Biochemist: The target is a bacterial KTSC domain-containing protein: MPSSVIRRFSYDEAARRLRLTFVSGAVYDYDDVPPEVAKGLAQASSKGRFFGLRVRDRYPCRRVFSARQSSDARPGR

The starting design is a 93-residue minibinder: GNLLNMSEEYTSKGLIILRFGEVVLTMPKDPKDGSFLKGLSEDELWDKLIQYYQIRDELKEYLEVAEDKEKTKRLIEIAEKNIKITKEEIKKV

In silico complex, binder last:
Amino acid sequence: MPSSVIRRFSYDEAARRLRLTFVSGAVYDYDDVPPEVAKGLAQASSKGRFFGLRVRDRYPCRRVFSARQSSDARPGR
Amino acid sequence: GNLLNMSEEYTSKGLIILRFGEVVLTMPKDPKDGSFLKGLSEDELWDKLIQYYQIRDELKEYLEVAEDKEKTKRLIEIAEKNIKITKEEIKKV
């Protein structure tokens, strides 16, 4: 069952970066996330619970602002 | 042109709707008795807790640029109370 608050997530293994998109529209990046934690989130039956217990406040994070993608500066970034 | 803005609206049902740009989040103004959590499943309680964490985090980030820092701190206190009460409800499940 997908969480009613987590819309989607993605994990960049080379960067060890987990990106969460919330239903609210907020996007957060989490750094230094081990691959086993990202796999655990993907496999969790309750992603909200897993996020709250294993991800939140355990890794550096920052809000990713929904900037207009730089349509006039660096295409494809 | 900075898009880091915050506004709040109070509803007749005792909720605060907070907007951080395009992000919309909601919490009870006064969660004292936990009535807003009555009947929620464990999964629903965790989803509420995550929303309240997001409110606190967005407000703490906004606080650095807020024009009305006292109001922003008061909203943070409300978010932290919602977090505490929701955590206590999760322990009962």

Where do they meet?

Structural biologist: A binder helix lies across target Val5, Phe22 and a helical stretch that includes Gly48, Phe51 and Leu53. Around these sit several target serines, along with Arg49, Arg56 and Arg63. A binder strand also runs past target Ser24 and Ala26. Every structure and binding effect here comes from computational prediction, with nothing measured.

Biochemist: Each candidate makes one swap in the parent, the best binder so far. What does Q54E do?

Structural biologist: It is predicted to leave binding about the same, so the parent stays. On the binder helix, Gln54 rests against target Phe22. Glutamate keeps that contact and adds a hydrogen bond to target Ser24, without a clear benefit.

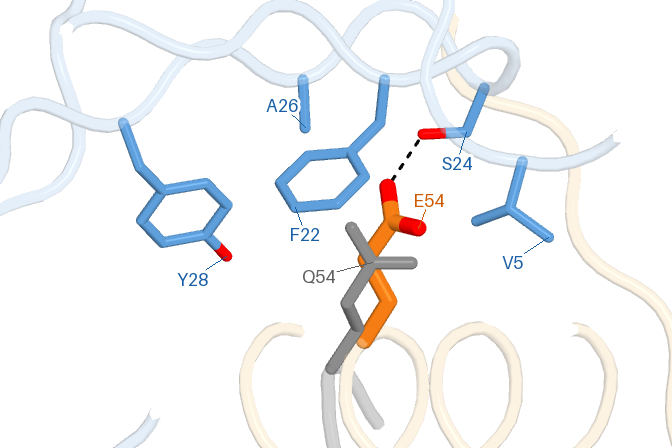
Q54E near target Phe22 and Ser24, with the old side chain gray, the new one orange and target residues blue. In every panel, a dashed line is a polar contact in that particular model; the discussion ignores those that don't recur across predictions.

Biochemist: What about I50Y?

Structural biologist: This swap is predicted to destabilize the complex severely. Binder Ile50 nestles among target Val5, Phe22, Gly48 and Phe51, a largely nonpolar pocket. With tyrosine, the binder cannot be placed reliably, perhaps because the ring is too large for the space.

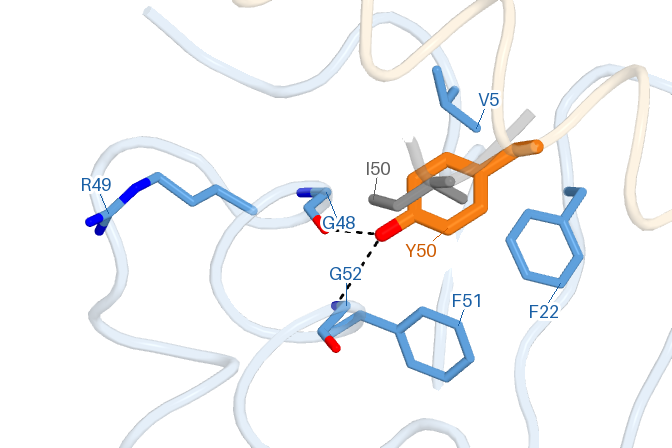
I50Y among target Val5, Phe22, Gly48 and Phe51.

Biochemist: And E22R, in a binder loop?

Structural biologist: Predicted binding hardly changes. Binder Glu22 only grazes target Ser24 and Ser66, while arginine lies against target Gln69. Tolerance of a charge reversal suggests a peripheral position, and the parent keeps glutamate.

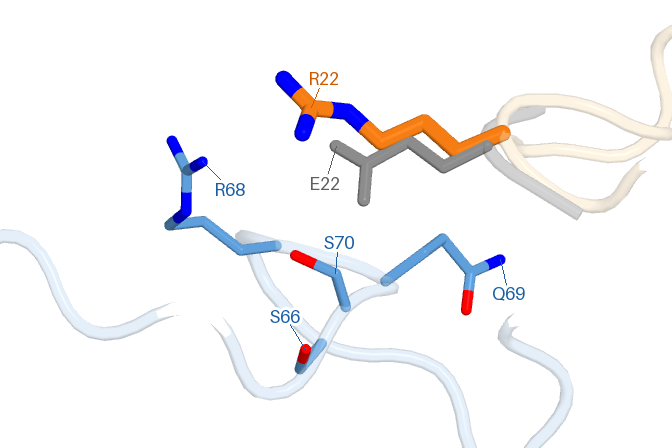
E22R beside target Ser66, Arg68, Gln69 and Ser70.

Biochemist: How does D57E fare?

Structural biologist: It is predicted to impair binding. Asp57, on the binder helix, forms a salt bridge with target Arg56. Glutamate carries the same charge one carbon farther out, which may suit the spacing less well, but this candidate has no dependable binding arrangement to confirm that.

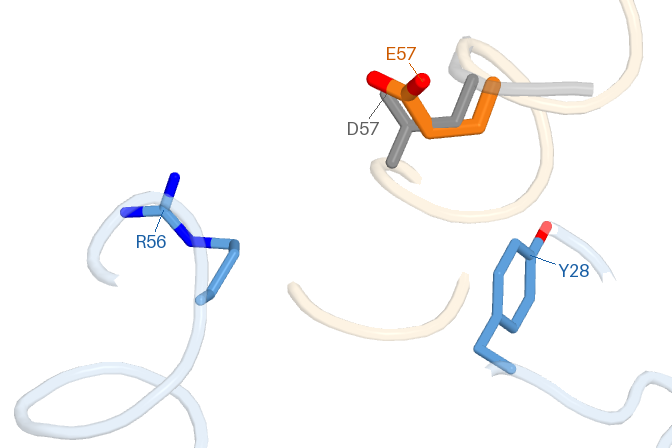
D57E with target Tyr28 and Arg56.

Biochemist: What happens with L25I, on the binder strand?

Structural biologist: The complex is predicted to be about as stable as before, and the swap is not kept. Both isomers lean on target Ser24, so this contact seems indifferent to where the side chain branches.

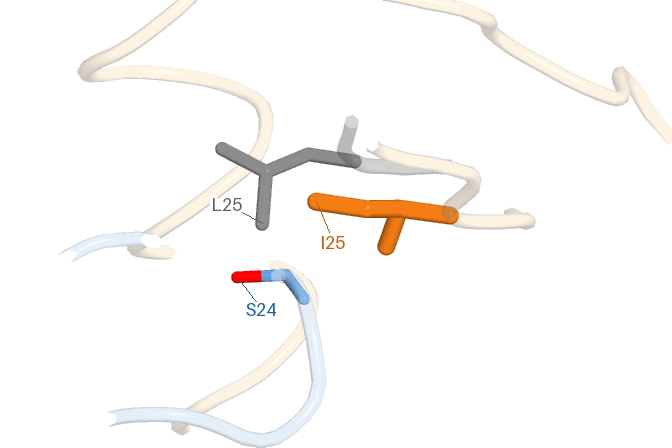
L25I next to target Ser24.

Biochemist: Back on the helix, what about Q54D?

Structural biologist: Aspartate is predicted to destabilize the complex. The parent's Gln54 touches target Phe22, whereas this candidate's placement is uncertain. Since glutamate is tolerated here, the shorter reach is a likelier cause than the negative charge alone.

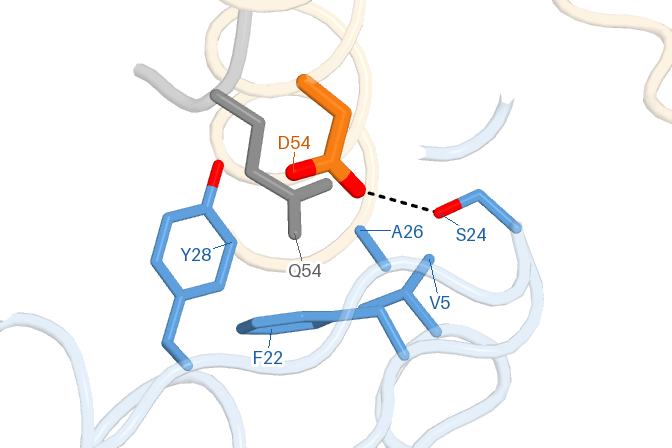
Q54D near target Phe22, Ser24 and Tyr28.

Biochemist: What does I50F do?

Structural biologist: It is predicted to impair binding greatly. The fit of binder Ile50 against target Val5, Phe22, Gly48 and Phe51 gives way to an unreliable model of the complex. Phenylalanine lacks tyrosine's hydroxyl yet also fares badly, which points to the ring's bulk or shape.

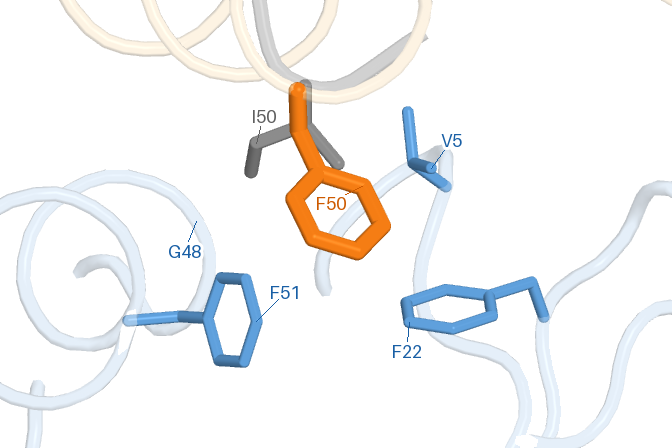
I50F among target Val5, Phe22, Gly48 and Phe51.

Biochemist: And K48R?

Structural biologist: The prediction is essentially unchanged, so lysine stays. At this position on the binder helix, neither residue makes lasting contact with the target, and both carry a positive charge.

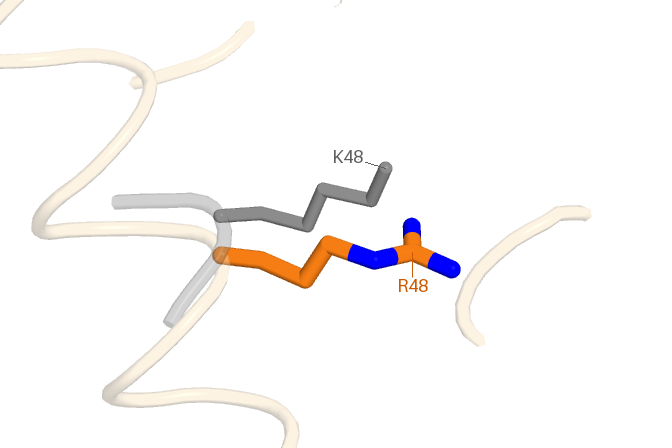
K48R, with no target residue close enough to draw.

Biochemist: How about I55V?

Structural biologist: This swap is predicted to stabilize the complex, and the candidate becomes the parent. Valine trims one carbon from a side chain on the binder helix. Neither residue steadily touches the target, so the contacts do not explain the gain.

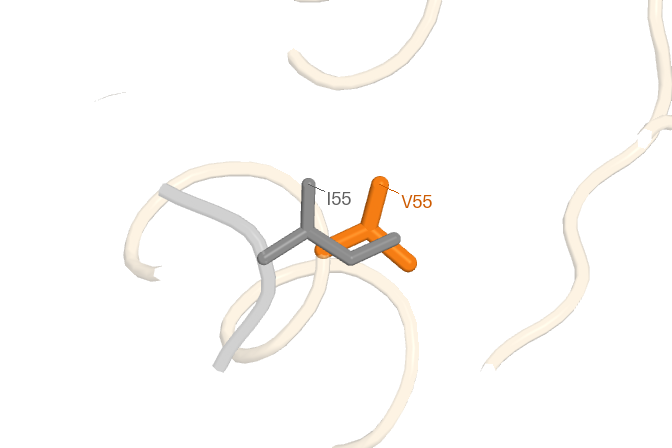
I55V, with no target residue within drawing range.

Biochemist: With Val55 in place, what does E58D do?

Structural biologist: It is predicted to impair binding. Glu58, on the binder helix, hydrogen-bonds to target Tyr28 and forms a salt bridge with target Arg63. Aspartate keeps both. The shorter side chain might make them with poorer geometry, but the contacts alone give no reason.

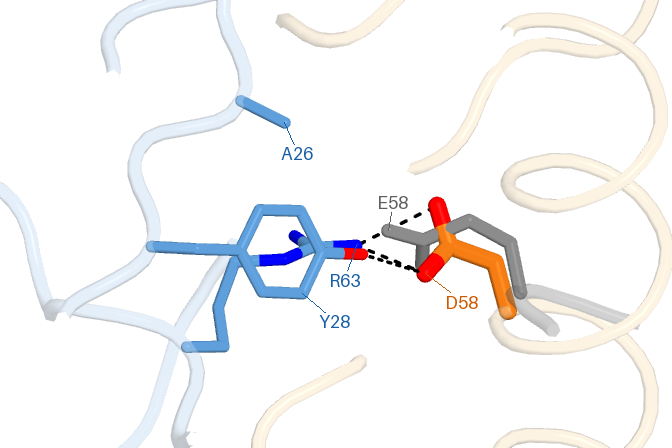
E58D with target Ala26, Tyr28 and Arg63.

Biochemist: What about I50T?

Structural biologist: Threonine is predicted to destabilize the complex. Like binder Ile50, it meets target Val5, Phe22 and Phe51, but it loses target Gly48. Being smaller and more polar, it probably fills the pocket less well and brings a hydroxyl into greasy surroundings.

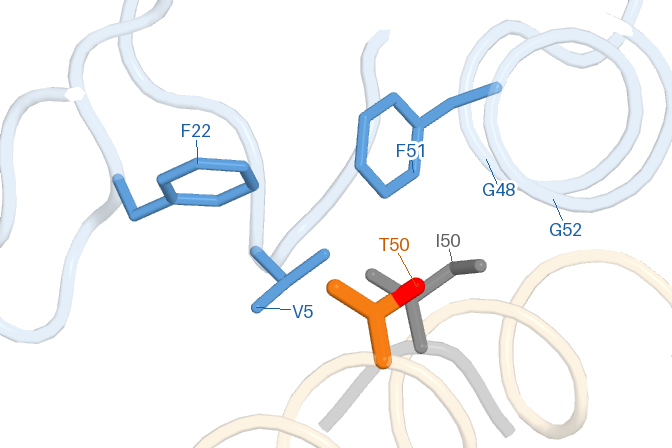
I50T among target Val5, Phe22, Gly48 and Phe51.

Biochemist: How does Q54E fare on the Val55 parent?

Structural biologist: Here it is predicted to improve binding, so the new parent carries Glu54 and Val55. In this background, binder Gln54 already touches target Phe22 and hydrogen-bonds to target Ser24. Glutamate does the same, while binder Ile50 loses its contact with target Gly48. A charged acceptor may strengthen the hydrogen bond, but the contacts do not show why the benefit appears only alongside Val55. A swap that is neutral in one parent can help in another.

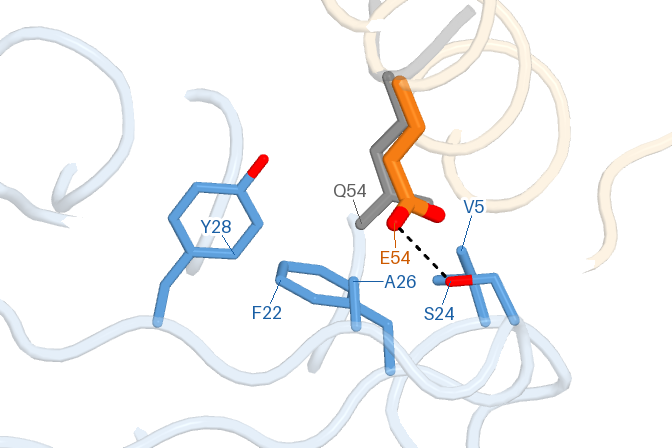
Q54E beside target Phe22, Ser24 and Ala26.

Biochemist: What does Q51I do?

Structural biologist: It is predicted to destabilize the complex. Gln51, on the binder helix, only brushes target Val5. Isoleucine sits firmly against it, and binder Ile50 regains target Gly48. These added contacts leave the loss unexplained, and they show that more packing need not mean a better design.

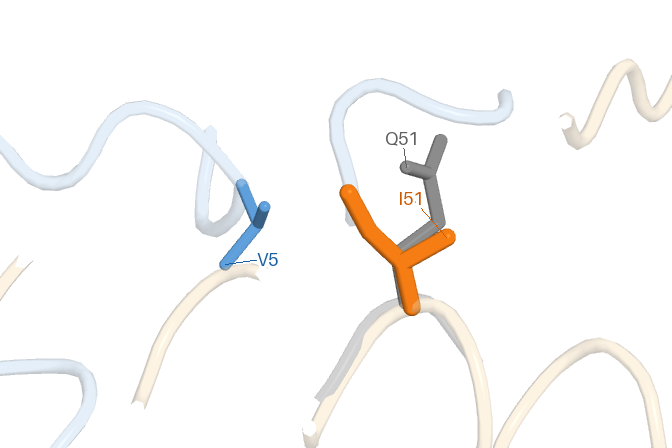
Q51I next to target Val5.

Biochemist: And V23L, on the binder strand?

Structural biologist: Leucine is predicted to impair binding. Binder Val23 fits against target Ser24 and Ala26, but leucine merely skims target Val23 and Ser24, and the binder shifts. Target Ser24 loses its backbone hydrogen bond with binder Val24 and its contact with binder Leu25. Binder Phe20 now meets target Ser24 and Ala67, and binder Glu22 pairs with target Arg7, apparently without making up for the displaced strand.

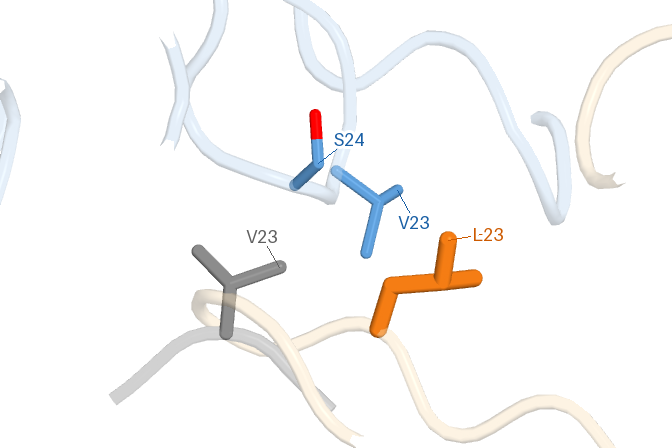
V23L near target Val23 and Ser24, with the old binder laid onto the new pose.

Biochemist: What happens with W46Y?

Structural biologist: This candidate is predicted to destabilize the complex sharply. Trp46, on the binder helix, spans target Arg49, Gly52 and Leu53. Tyrosine holds only Arg49, and the binder moves. Glycine leaves an open patch on the target helix, which tryptophan's broad double ring probably covers better than a single ring can.

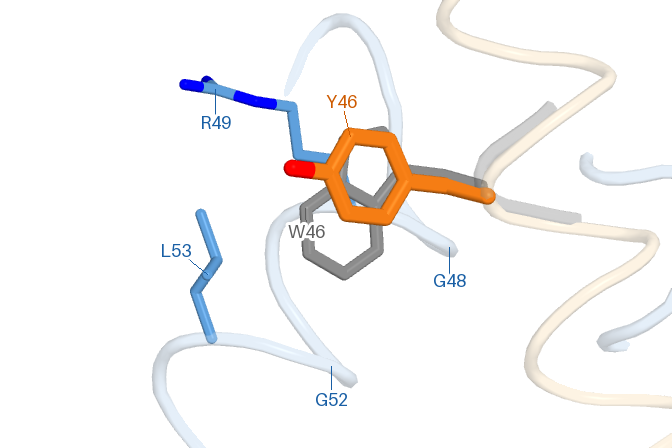
W46Y against target Gly48, Arg49, Gly52 and Leu53.

Biochemist: What about E58F?

Structural biologist: It is predicted to improve binding, and Phe58 joins Glu54 and Val55 in the parent. Binder Glu58's salt bridge with target Arg63 is replaced by a ring lying against target Ala26 and Arg63. Binder Glu61 takes over the pairing with Arg63, while binder Asp57 loses its bridge to target Arg56. Alanine's methyl group and arginine's long, flat-ended side chain both suit an aromatic neighbor, so the gain may come from adding packing while Arg63 keeps a charged partner.

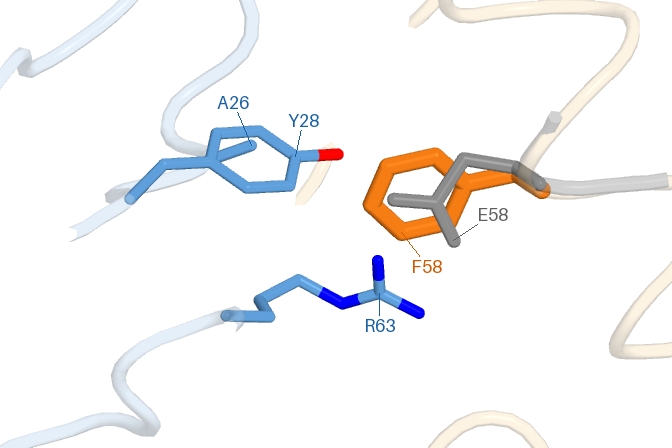
E58F with target Ala26, Tyr28 and Arg63.

Biochemist: How does V24T fare?

Structural biologist: Binding is predicted to hold steady, and valine stays. With either residue, the binder strand makes a backbone-to-backbone hydrogen bond with target Ser24. That bond uses no side chain, which may be why the similarly shaped threonine is tolerated.

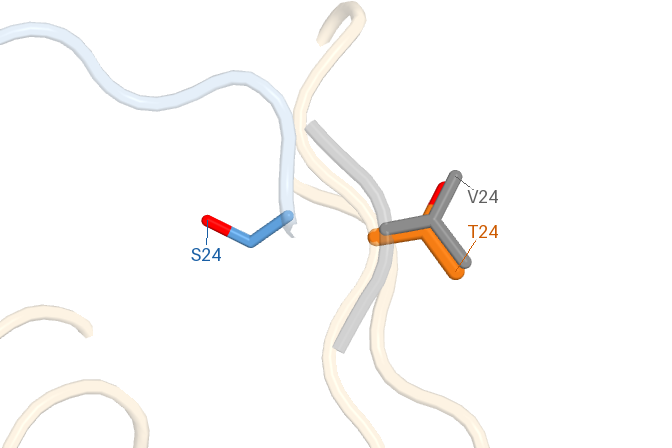
V24T beside target Ser24.

Biochemist: And V23H?

Structural biologist: Histidine is predicted to destabilize the complex. It keeps binder Val23's contact with target Ala26 but loses target Ser24. Elsewhere, binder Asp47 gains packing against target Ser3, and binder Asp57 recovers its bridge to target Arg56. Taken with leucine, this suggests that the strand position prefers a compact side chain.

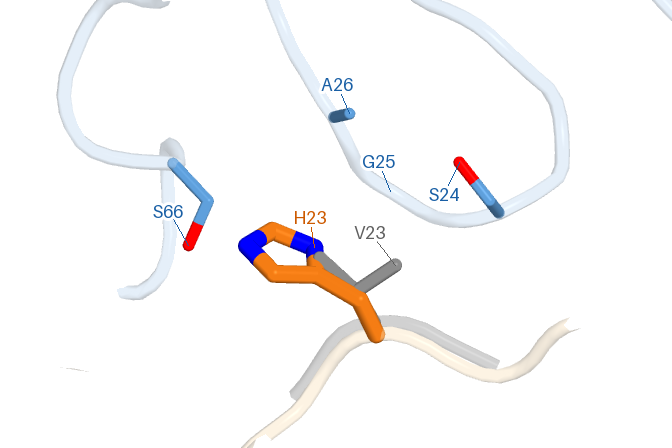
V23H near target Ser24, Gly25, Ala26 and Ser66.

Biochemist: Which design comes out best overall?

Structural biologist: The one carrying Q54E, I55V and E58F. Together these swaps are predicted to improve binding greatly over the start, and the interface is modelled with confidence. Its sequence is: GNLLNMSEEYTSKGLIILRFGEVVLTMPKDPKDGSFLKGLSEDELWDKLIQYYEVRDFLKEYLEVAEDKEKTKRLIEIAEKNIKITKEEIKKV

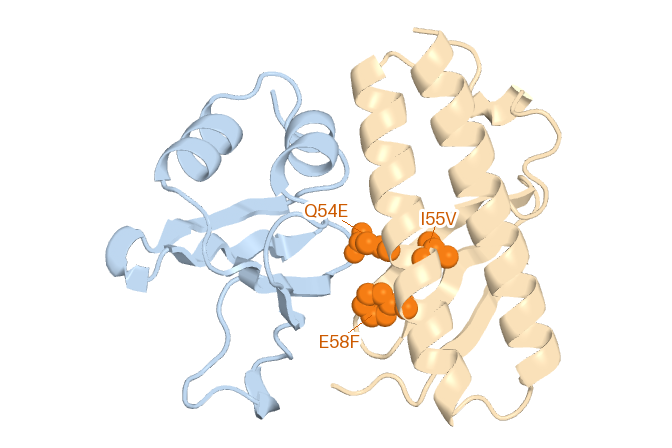
The whole final complex, with the target pale blue, the binder pale orange and the side chains that differ from the start as orange spheres.

Biochemist: So what does this target want from a binder?

Structural biologist: The predictions favor a helix with a closely fitted nonpolar center: a branched aliphatic Ile50 against target Val5, Phe22 and Phe51, and a broad Trp46 across target Arg49, Gly52 and Leu53. Farther along, they favor an aromatic Phe58 against target Ala26 and Arg63, and a Glu54 long enough to reach target Phe22 and Ser24, accompanied by Val55.

Around that center, binder Glu42 and Glu61 pair with target Arg49 and Arg63, and binder Asp43 and Asp47 hydrogen-bond to target serines, though no swap tests these four. On the binder strand, the predictions favor a compact Val23, with the neighboring backbone bonded to target Ser24. Binder positions 22, 24, 25 and 48 tolerate the swaps tried.

What they disfavor in the binder is an aromatic ring or threonine at 50, tyrosine at 46, larger residues at 23, aspartate at 54 or 58, glutamate at 57 and isoleucine at 51. At this site, keeping a residue's charge or greasiness appears to be no guarantee, because its length and shape must also fit.